# Designing a minibinder against Hydra PPOD2

The target is the short form of PPOD2 peroxidase from Hydra vulgaris. The site spans a greasy helix near its N-terminus and neighboring strands and loops. All structures and binding outcomes here come from a predictive model, and none has been measured in an experiment.

Target sequence: MKFKAKMKLCILFMMVTSLFAKEKRATLVHKVAIKALVNGLFVCAEKAGKQSLRANRAQIGPWETFEISFSDSQTLTLKSFANGKFVCAEKNGQFPLIANRDQAGPWETFTIVPNKEGVALKSHANGKFVTAENAGKSYLIANRDNADIWERFVIIYL

Starting binder, 66 residues: QSKAEKALEMIRLGVNGGGAPPEIVEAFKEFLKKNGIKESPKKYYKSLSKKERKKLAKEFEKFLEQ

In silico complex, binder last:
């Protein structure tokens, strides 16, 4: 194995090990789009992030692009490319998700979990799953105790 | 279920990522290669029982520690 290839593997393994640590300090950042499985459409930060998120777009532009930041293998925040703001589960998740915060606290933090053919996102605001309400025809909101088809997403790494 | 188990479960979902960070996917590919497993990560993982998946996740964590 060449020296450069061995060094790349060592760095990779250290990064992954840190994601599994109980007291993690690592942050992995990626550019993503998020597709709702219920309708096959991309989550959009409507009106350049001034409106709540909806899964209603067939193509990926800046309003459908997010910076995902993992603080461990499952804990993450989402920052919208539309306006550089964190996606927030407003009022402890009582209101639809909207990209309007400059800093990330519990209302901006999610746990990603596998859920059949996709993933579910559980909000730290209230411990509930994000749903694409009304089969994706309404806003995204963290109000479900269980994850079914309206709560399933695919993360597309760009 | 451990963090490793959940992360590997997300790999099962496909190439364009069922949510697993790409770094975990790449490390798991190296793990399979080291162990002589030629099948894709998704296909191999799906072939395992629940008990075998738990054991695999533990072995994967040990592999990362070297």
């Amino acid at each position: 194995m060449k020296f450069k290839a061995k060094m790349k593997l060592c760095i990779l393994f250290m990064m992954v090990t840190s994601l599994f640590a109980k007291e993690k300090r690592a942050t992995l950042v990626h550019k993503v789009a998020i597709k709702a499985l219920v309708n096959g459409l991309f989550v959009c930060a409507e009106k350049a992030g001034k409106q709540s998120l909806r899964a209603n777009r067939a193509q990926i532009g800046p309003w459908e692009t997010f910076e995902i930041s993992f603080s461990d293998s499952q804990t993450l925040t989402l920052k919208s490319f539309a306006n550089g703001k964190f996606v927030c589960a407003e009022k402890n998740g009582q209101f639809p998700l909207i990209a309007n915060r400059d800093q990330a606290g519990p209302w901006e933090t999610f746990t990603i979990v596998p859920n059949k053919e996709g993933v579910a996102l559980k909000s730290h605001a209230n411990g509930k799953f994000v749903t694409a309400e009304n089969a994706g025809k309404s806003y995204l909101i963290a109000n479900r105790d269980n994850a079914d088809i309206w709560e399933r997403f695919v993360i597309i790494y760009l | 279920q451990s963090k490793a188990e959940k992360a590997l479960e997300m790999i099962r979902l496909g190439v364009n990522g069922g949510g697993a960070p790409p770094e975990i996917v790449e490390a798991f590919k190296e793990f399979l290669k080291k162990n002589g497993i030629k099948e894709s990560p998704k296909k191999y993982y799906k072939s395992l029982s629940k008990k075998e998946r738990k054991k695999l996740a533990k072995e994967f964590e040990k592999f990362l520690e070297q």

Each variant is built on the current lead, the best design so far, and compared with it.

## 1. Positions 16 and 18

What happens when the binder takes Asn16→His and Gly18→Ile? The calculation strongly disfavors the variant, finding no reliable pose. Originally, Asn16 only grazes target residues 155–157, and Gly18 grazes target Val119. A branched side chain may not fit this binder loop, though either mutation could be responsible.

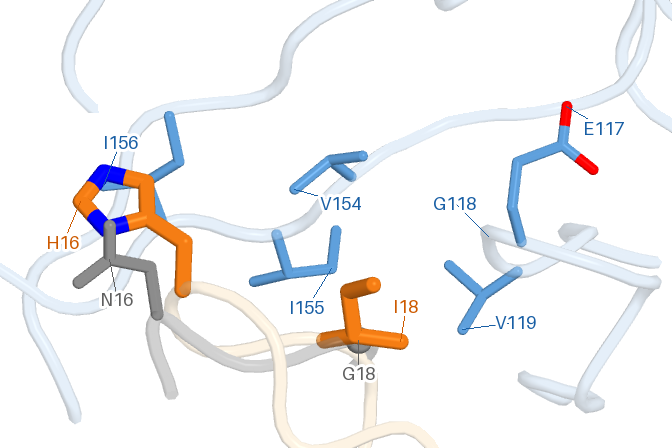
Gly18→Ile and Asn16→His near target Val119 and Ile155, with old side chains gray, new ones orange and target residues blue. These views use one predicted model apiece and draw its polar contacts as dashes; only those that persist from model to model count as bonds in the text.

## 2. Positions 23 and 61

How do Glu23→Gln and Glu61→Arg fare? They are far inferior by the score, with no dependable placement. In the current lead, Glu23 lies against target Leu12, Met15 and Leu28 and hydrogen-bonds to His30, while Glu61 makes no lasting contact. Glutamine keeps the shape but drops the charge, which may matter beside that histidine.

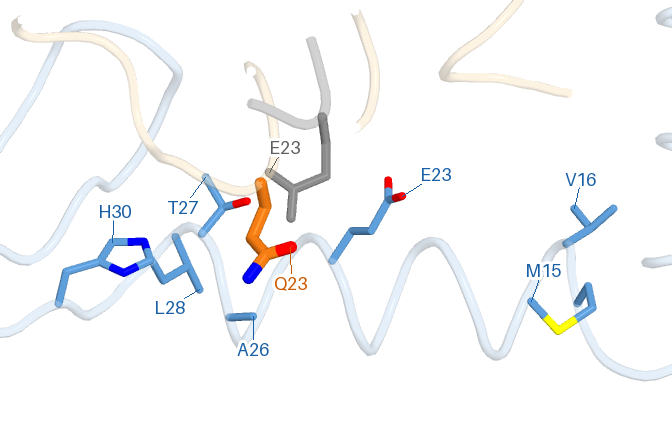
Glu23→Gln near target Met15, Leu28 and His30.

## 3. Positions 7 and 23

What about Ala7→Leu with Glu23→Ile? This pair is predicted to destabilize the complex severely, leaving its arrangement uncertain. Isoleucine cannot reproduce the side-chain hydrogen bond to target His30, and leucine may be too large where Ala7 meets target Phe20.

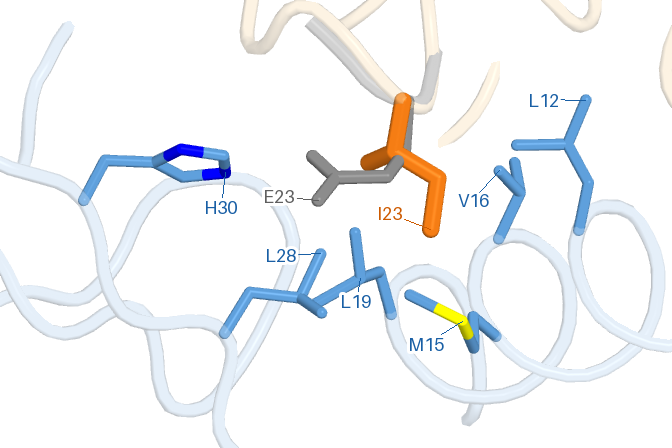
Glu23→Ile overlaid on the earlier pose, near target Leu12, Leu28 and His30.

## 4. Positions 13 and 60

What follows from Leu13→Met and Phe60→Ile? The variant is heavily disfavored by the calculation and has no trustworthy pose. Leu13 rests on target Glu117 and Gly118, and Phe60 on target Phe20. Both replacements remain hydrophobic, suggesting that shape matters at one or both positions.

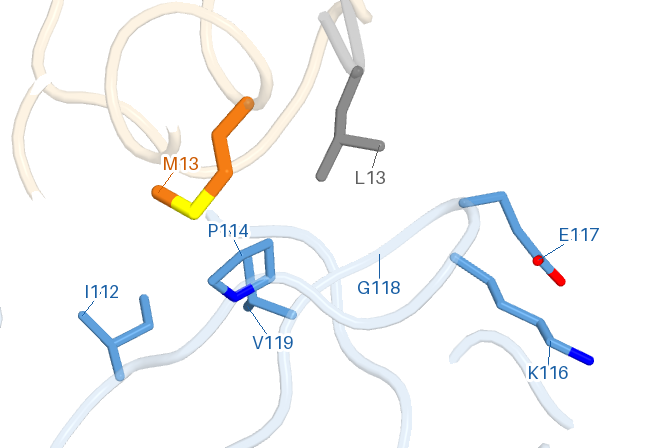
Leu13→Met overlaid on the earlier pose, near target Pro114, Glu117 and Gly118.

## 5. Positions 3 and 6

Where do Lys3→Arg and Lys6→Ser leave the design? They leave it about level by the score, so the current lead stays. Arg3 adds backbone hydrogen bonds and a salt bridge to target Asp72, but approaches the like-charged target Lys24. Ser6 trades target Gln74 for Pro114, and binder Ala27 loses target Leu12. Gains and losses may cancel.

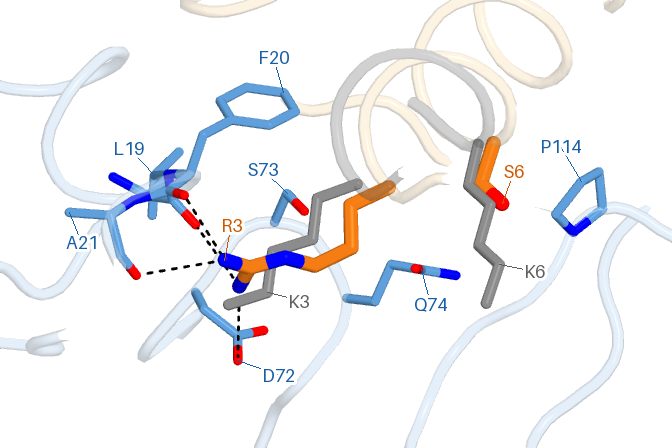
Lys3→Arg and Lys6→Ser near target Phe20, Asp72 and Pro114.

## 6. Positions 6 and 12

What comes of Lys6→Ala with Arg12→Lys? The calculation favors this variant, which becomes the current lead. Ala6 keeps target Gln74 and adds Pro114, while Lys12 gives up arginine's hydrogen bond to the target's Lys116 backbone. Binder Lys3 also loses a hydrogen bond, but Gly18 gains one, backbone to backbone, with target Ile155. Smaller side chains may let the binder settle against that strand.

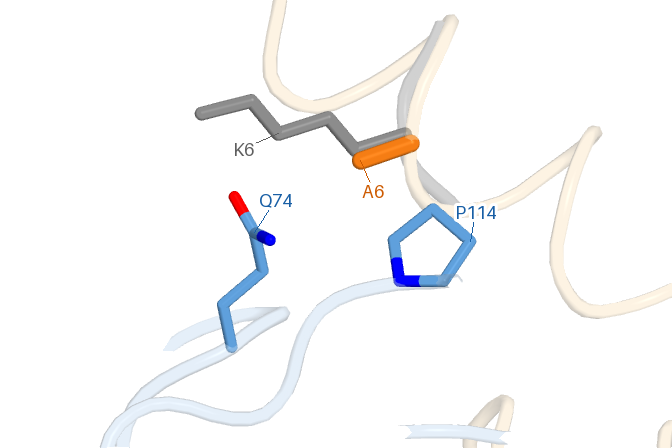
Lys6→Ala beside target Gln74 and Pro114.

## 7. Positions 22 and 23

How does the binder respond to Pro22→Glu and Glu23→Leu? The result is greatly inferior by the score, without a credible pose. Pro22 had nestled against target His30 and Tyr157, and Glu23 had hydrogen-bonded to that histidine. Removing both the rigid ring and the polar partner probably unseats the start of binder helix 2.

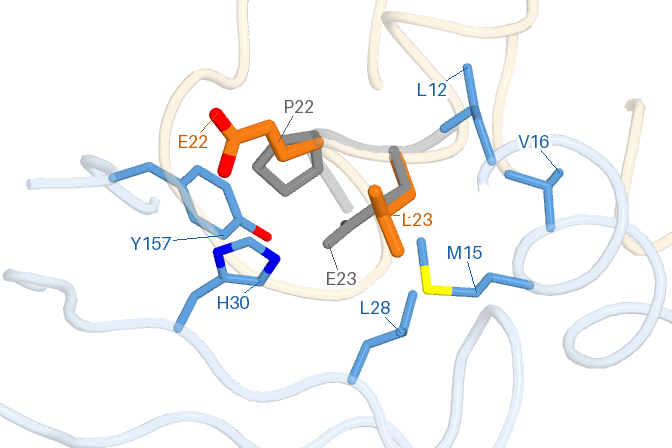
Glu23→Leu and Pro22→Glu overlaid on the earlier pose, near target His30 and Tyr157.

## 8. Positions 16 and 26

What do Asn16→Lys and Glu26→Val do? Predicted stability hardly moves, and neither is kept. Lys16, like asparagine, only brushes the target around Tyr157. Val26 touches target Leu12 as glutamate did, so that contact seems not to require a charge.

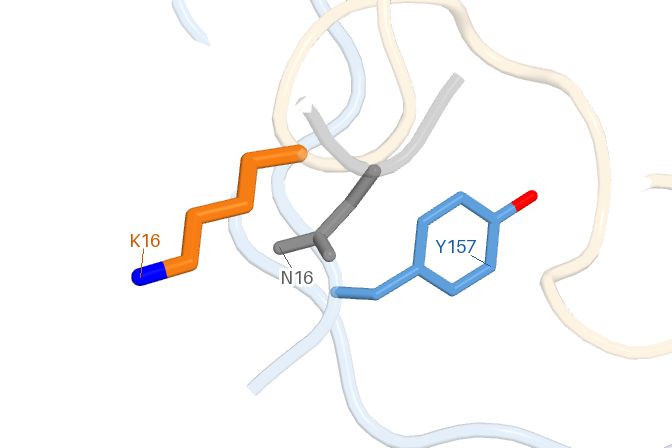
Asn16→Lys beside target Tyr157.

## 9. Positions 12 and 30

What is the effect of Lys12→Ser and Glu30→Asp? The calculation is essentially indifferent, so the current lead stands. Neither residue at binder position 12 holds a contact. The shorter Asp30 keeps target Leu9 but loses Phe13. Binder Ala27 also loses Phe13, and Gly18 its backbone bond, at surprisingly little cost.

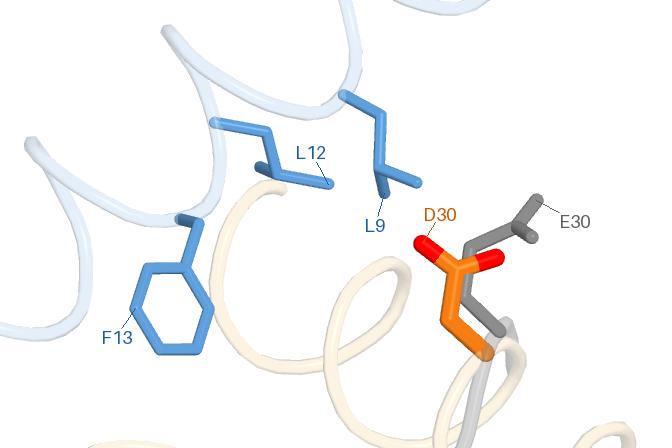
Glu30→Asp near target Leu9, Leu12 and Phe13.

## 10. Positions 6 and 14

How do Ala6→Lys and Gly14→Ile compare? They are predicted to stabilize the complex, and both are carried forward. The pose shifts: the restored Lys6 leaves alanine's partners for target Phe20, which binder Lys3 and Ala7 release. Binder Met10, Lys12 and Leu13 gain target Ser73, Pro114 and Ile112, respectively. Ile14 has no persistent target contact, but replacing glycine may stiffen helix 1.

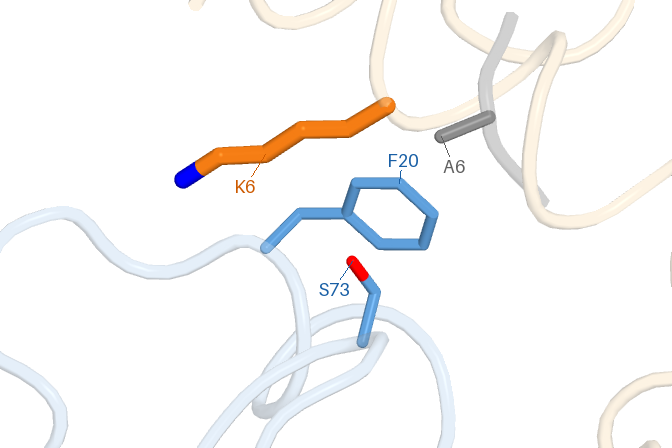
Ala6→Lys near target Phe20 and Ser73, with the old binder overlaid on the new pose.

## 11. Positions 18 and 23

What results from Gly18→Arg with Glu23→Leu? The variant is inferior by the score and is set aside. It docks differently. Arg18 bonds to the target's Glu117 backbone instead of Ile155, while Leu23 loses His30 and lies against target Thr27, Leu28 and Ser73. Removing two polar anchors plausibly lets the binder slide.

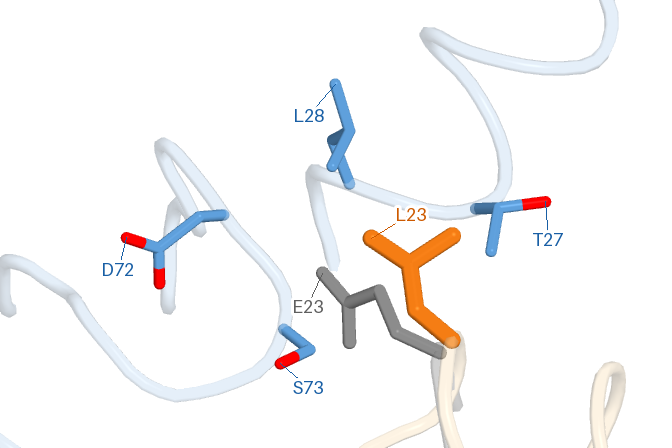
Glu23→Leu near target Thr27, Leu28 and Ser73, with the old binder overlaid on the new pose.

## 12. Positions 18 and 66

And Gly18→Phe together with Gln66→Ala? The calculation disfavors them by a wide margin. Phe18 keeps the backbone bond to target Ile155 and adds packing against Glu117, Gly118 and Val154. Binder Asn16 loses its bond to the target's Asn115 backbone, and Ala66 drops a faint contact with target Phe13. These losses hardly explain the fall, so loop strain may contribute.

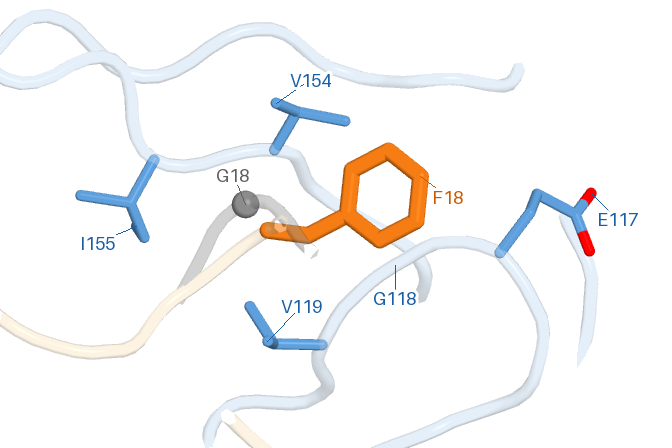
Gly18→Phe near target Glu117, Gly118 and Val154.

## 13. Positions 26 and 60

What do Glu26→Lys and Phe60→Trp bring? This variant is superior by the score and becomes the current lead. Lys26 keeps target Leu12. Phe60 had no stable target contact in the preceding lead, whereas the larger Trp60 reaches target Val16. Binder Lys6, Glu9 and Asn16 gain hydrogen bonds to target Phe20, Gln74 and Gly118, respectively. Better filling beside the greasy helix is a plausible cause, though neither mutation is tested alone.

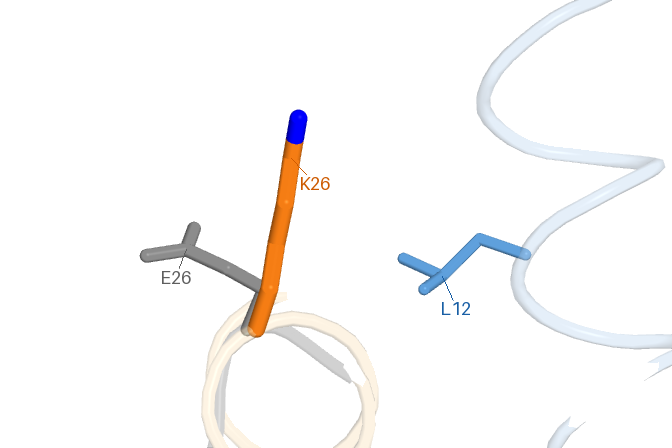
Glu26→Lys beside target Leu12.

## 14. Positions 6 and 9

How does the complex take Lys6→Tyr and Glu9→Trp? They are predicted to destabilize it and are dropped. Both rings touch more of the target, including Ser73, with which Tyr6 forms hydrogen bonds. However, the bonds from Lys6 to the target's Phe20 backbone and from Glu9 to target Gln74 disappear, and binder Leu13 loses target Val113. The added bulk apparently fails to repay those losses.

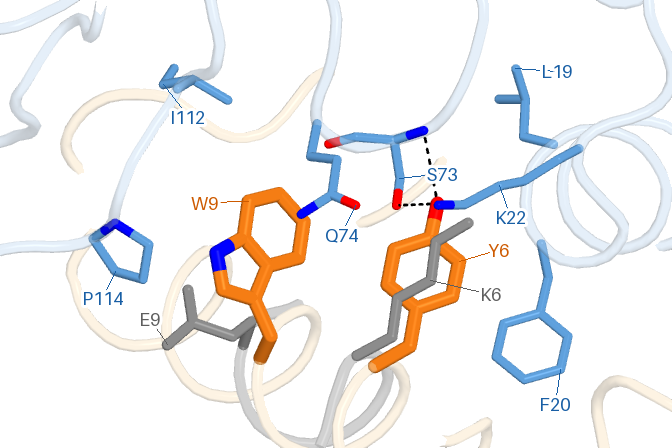
Lys6→Tyr and Glu9→Trp near target Phe20, Ser73, Gln74 and Pro114.

## 15. Positions 10 and 61

What changes with Met10→Leu and Glu61→Asp? The calculation disfavors the pair, leaving the current lead in place. Leu10 keeps methionine's partners, target Phe20 and Ser73, but the shorter Asp61 no longer reaches Phe20. As the pose shifts, binder Lys6 also loses Phe20, and Pro21 loses target Tyr157. Poorer coverage of Phe20 may be the cost.

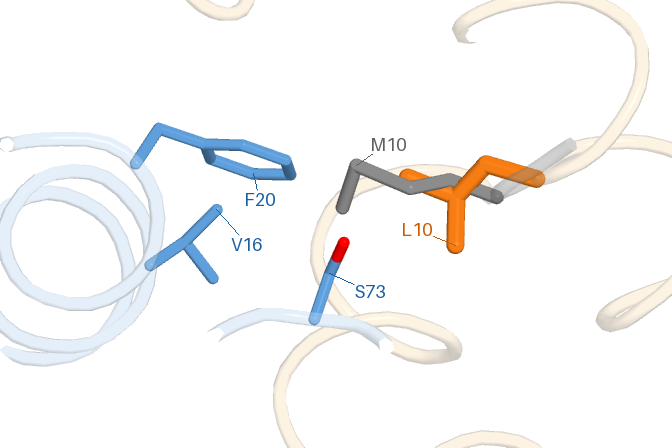
Met10→Leu near target Val16, Phe20 and Ser73.

## 16. Positions 27 and 34

What becomes of Ala27→Val with Lys34→Met? The variant roughly ties by the score and is not adopted. Val27 touches the same target residues as alanine: Leu12, Phe13 and Val16. Met34 loses lysine's glancing contact with Phe13, and nearby gains and losses appear to balance.

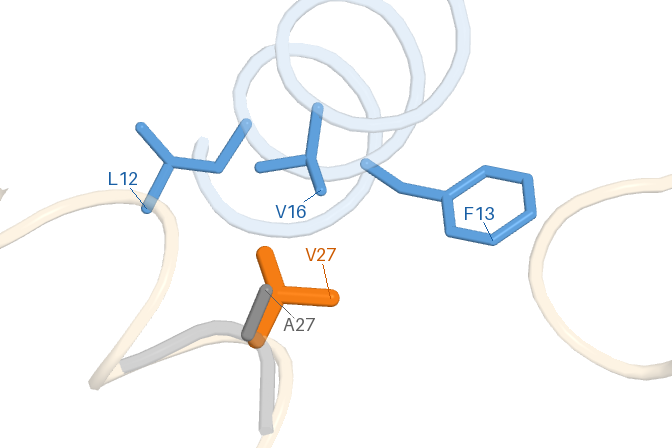
Ala27→Val near target Leu12, Phe13 and Val16.

## The resulting design

The best design is variant 13, far superior to the start by the score and with a confidently predicted interface. It carries Arg12→Lys, Gly14→Ile, Glu26→Lys and Phe60→Trp, with position 6 back to lysine.

Final binder: QSKAEKALEMIKLIVNGGGAPPEIVKAFKEFLKKNGIKESPKKYYKSLSKKERKKLAKEWEKFLEQ

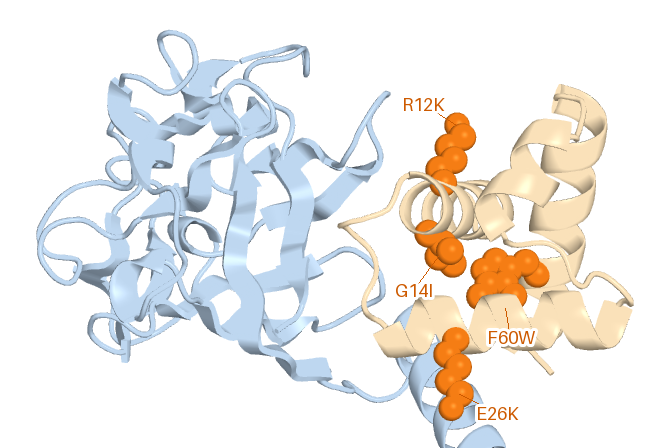
The final complex, with the target pale blue, the binder pale orange and side chains that differ from the start as orange spheres.

## What this target wants

The predictions favor hydrophobic cover for the target's helix. Binder Ala27, Trp60, Phe63 and Leu64 surround target Phe13 and Val16, while Met10 and the long chains of Lys6 and Glu61 meet target Phe20. Binder Leu13 supplies a nonpolar side chain against target Ile112, Pro114 and Val119.

They also favor specific polar anchors: binder Glu23 to target His30, Glu9 to target Gln74, and the backbones of Gly18 and Gly19 to target Ile155 and Tyr157. Compact prolines at binder positions 21 and 22 sit against that tyrosine. Positions 26 and 27 appear more tolerant.

Every variant replacing Gly18 or Glu23 is disfavored, although each carries a second mutation. The predictions therefore argue for keeping both, and against pairing large aromatics at binder positions 6 and 9 or adding contacts at the expense of existing hydrogen bonds.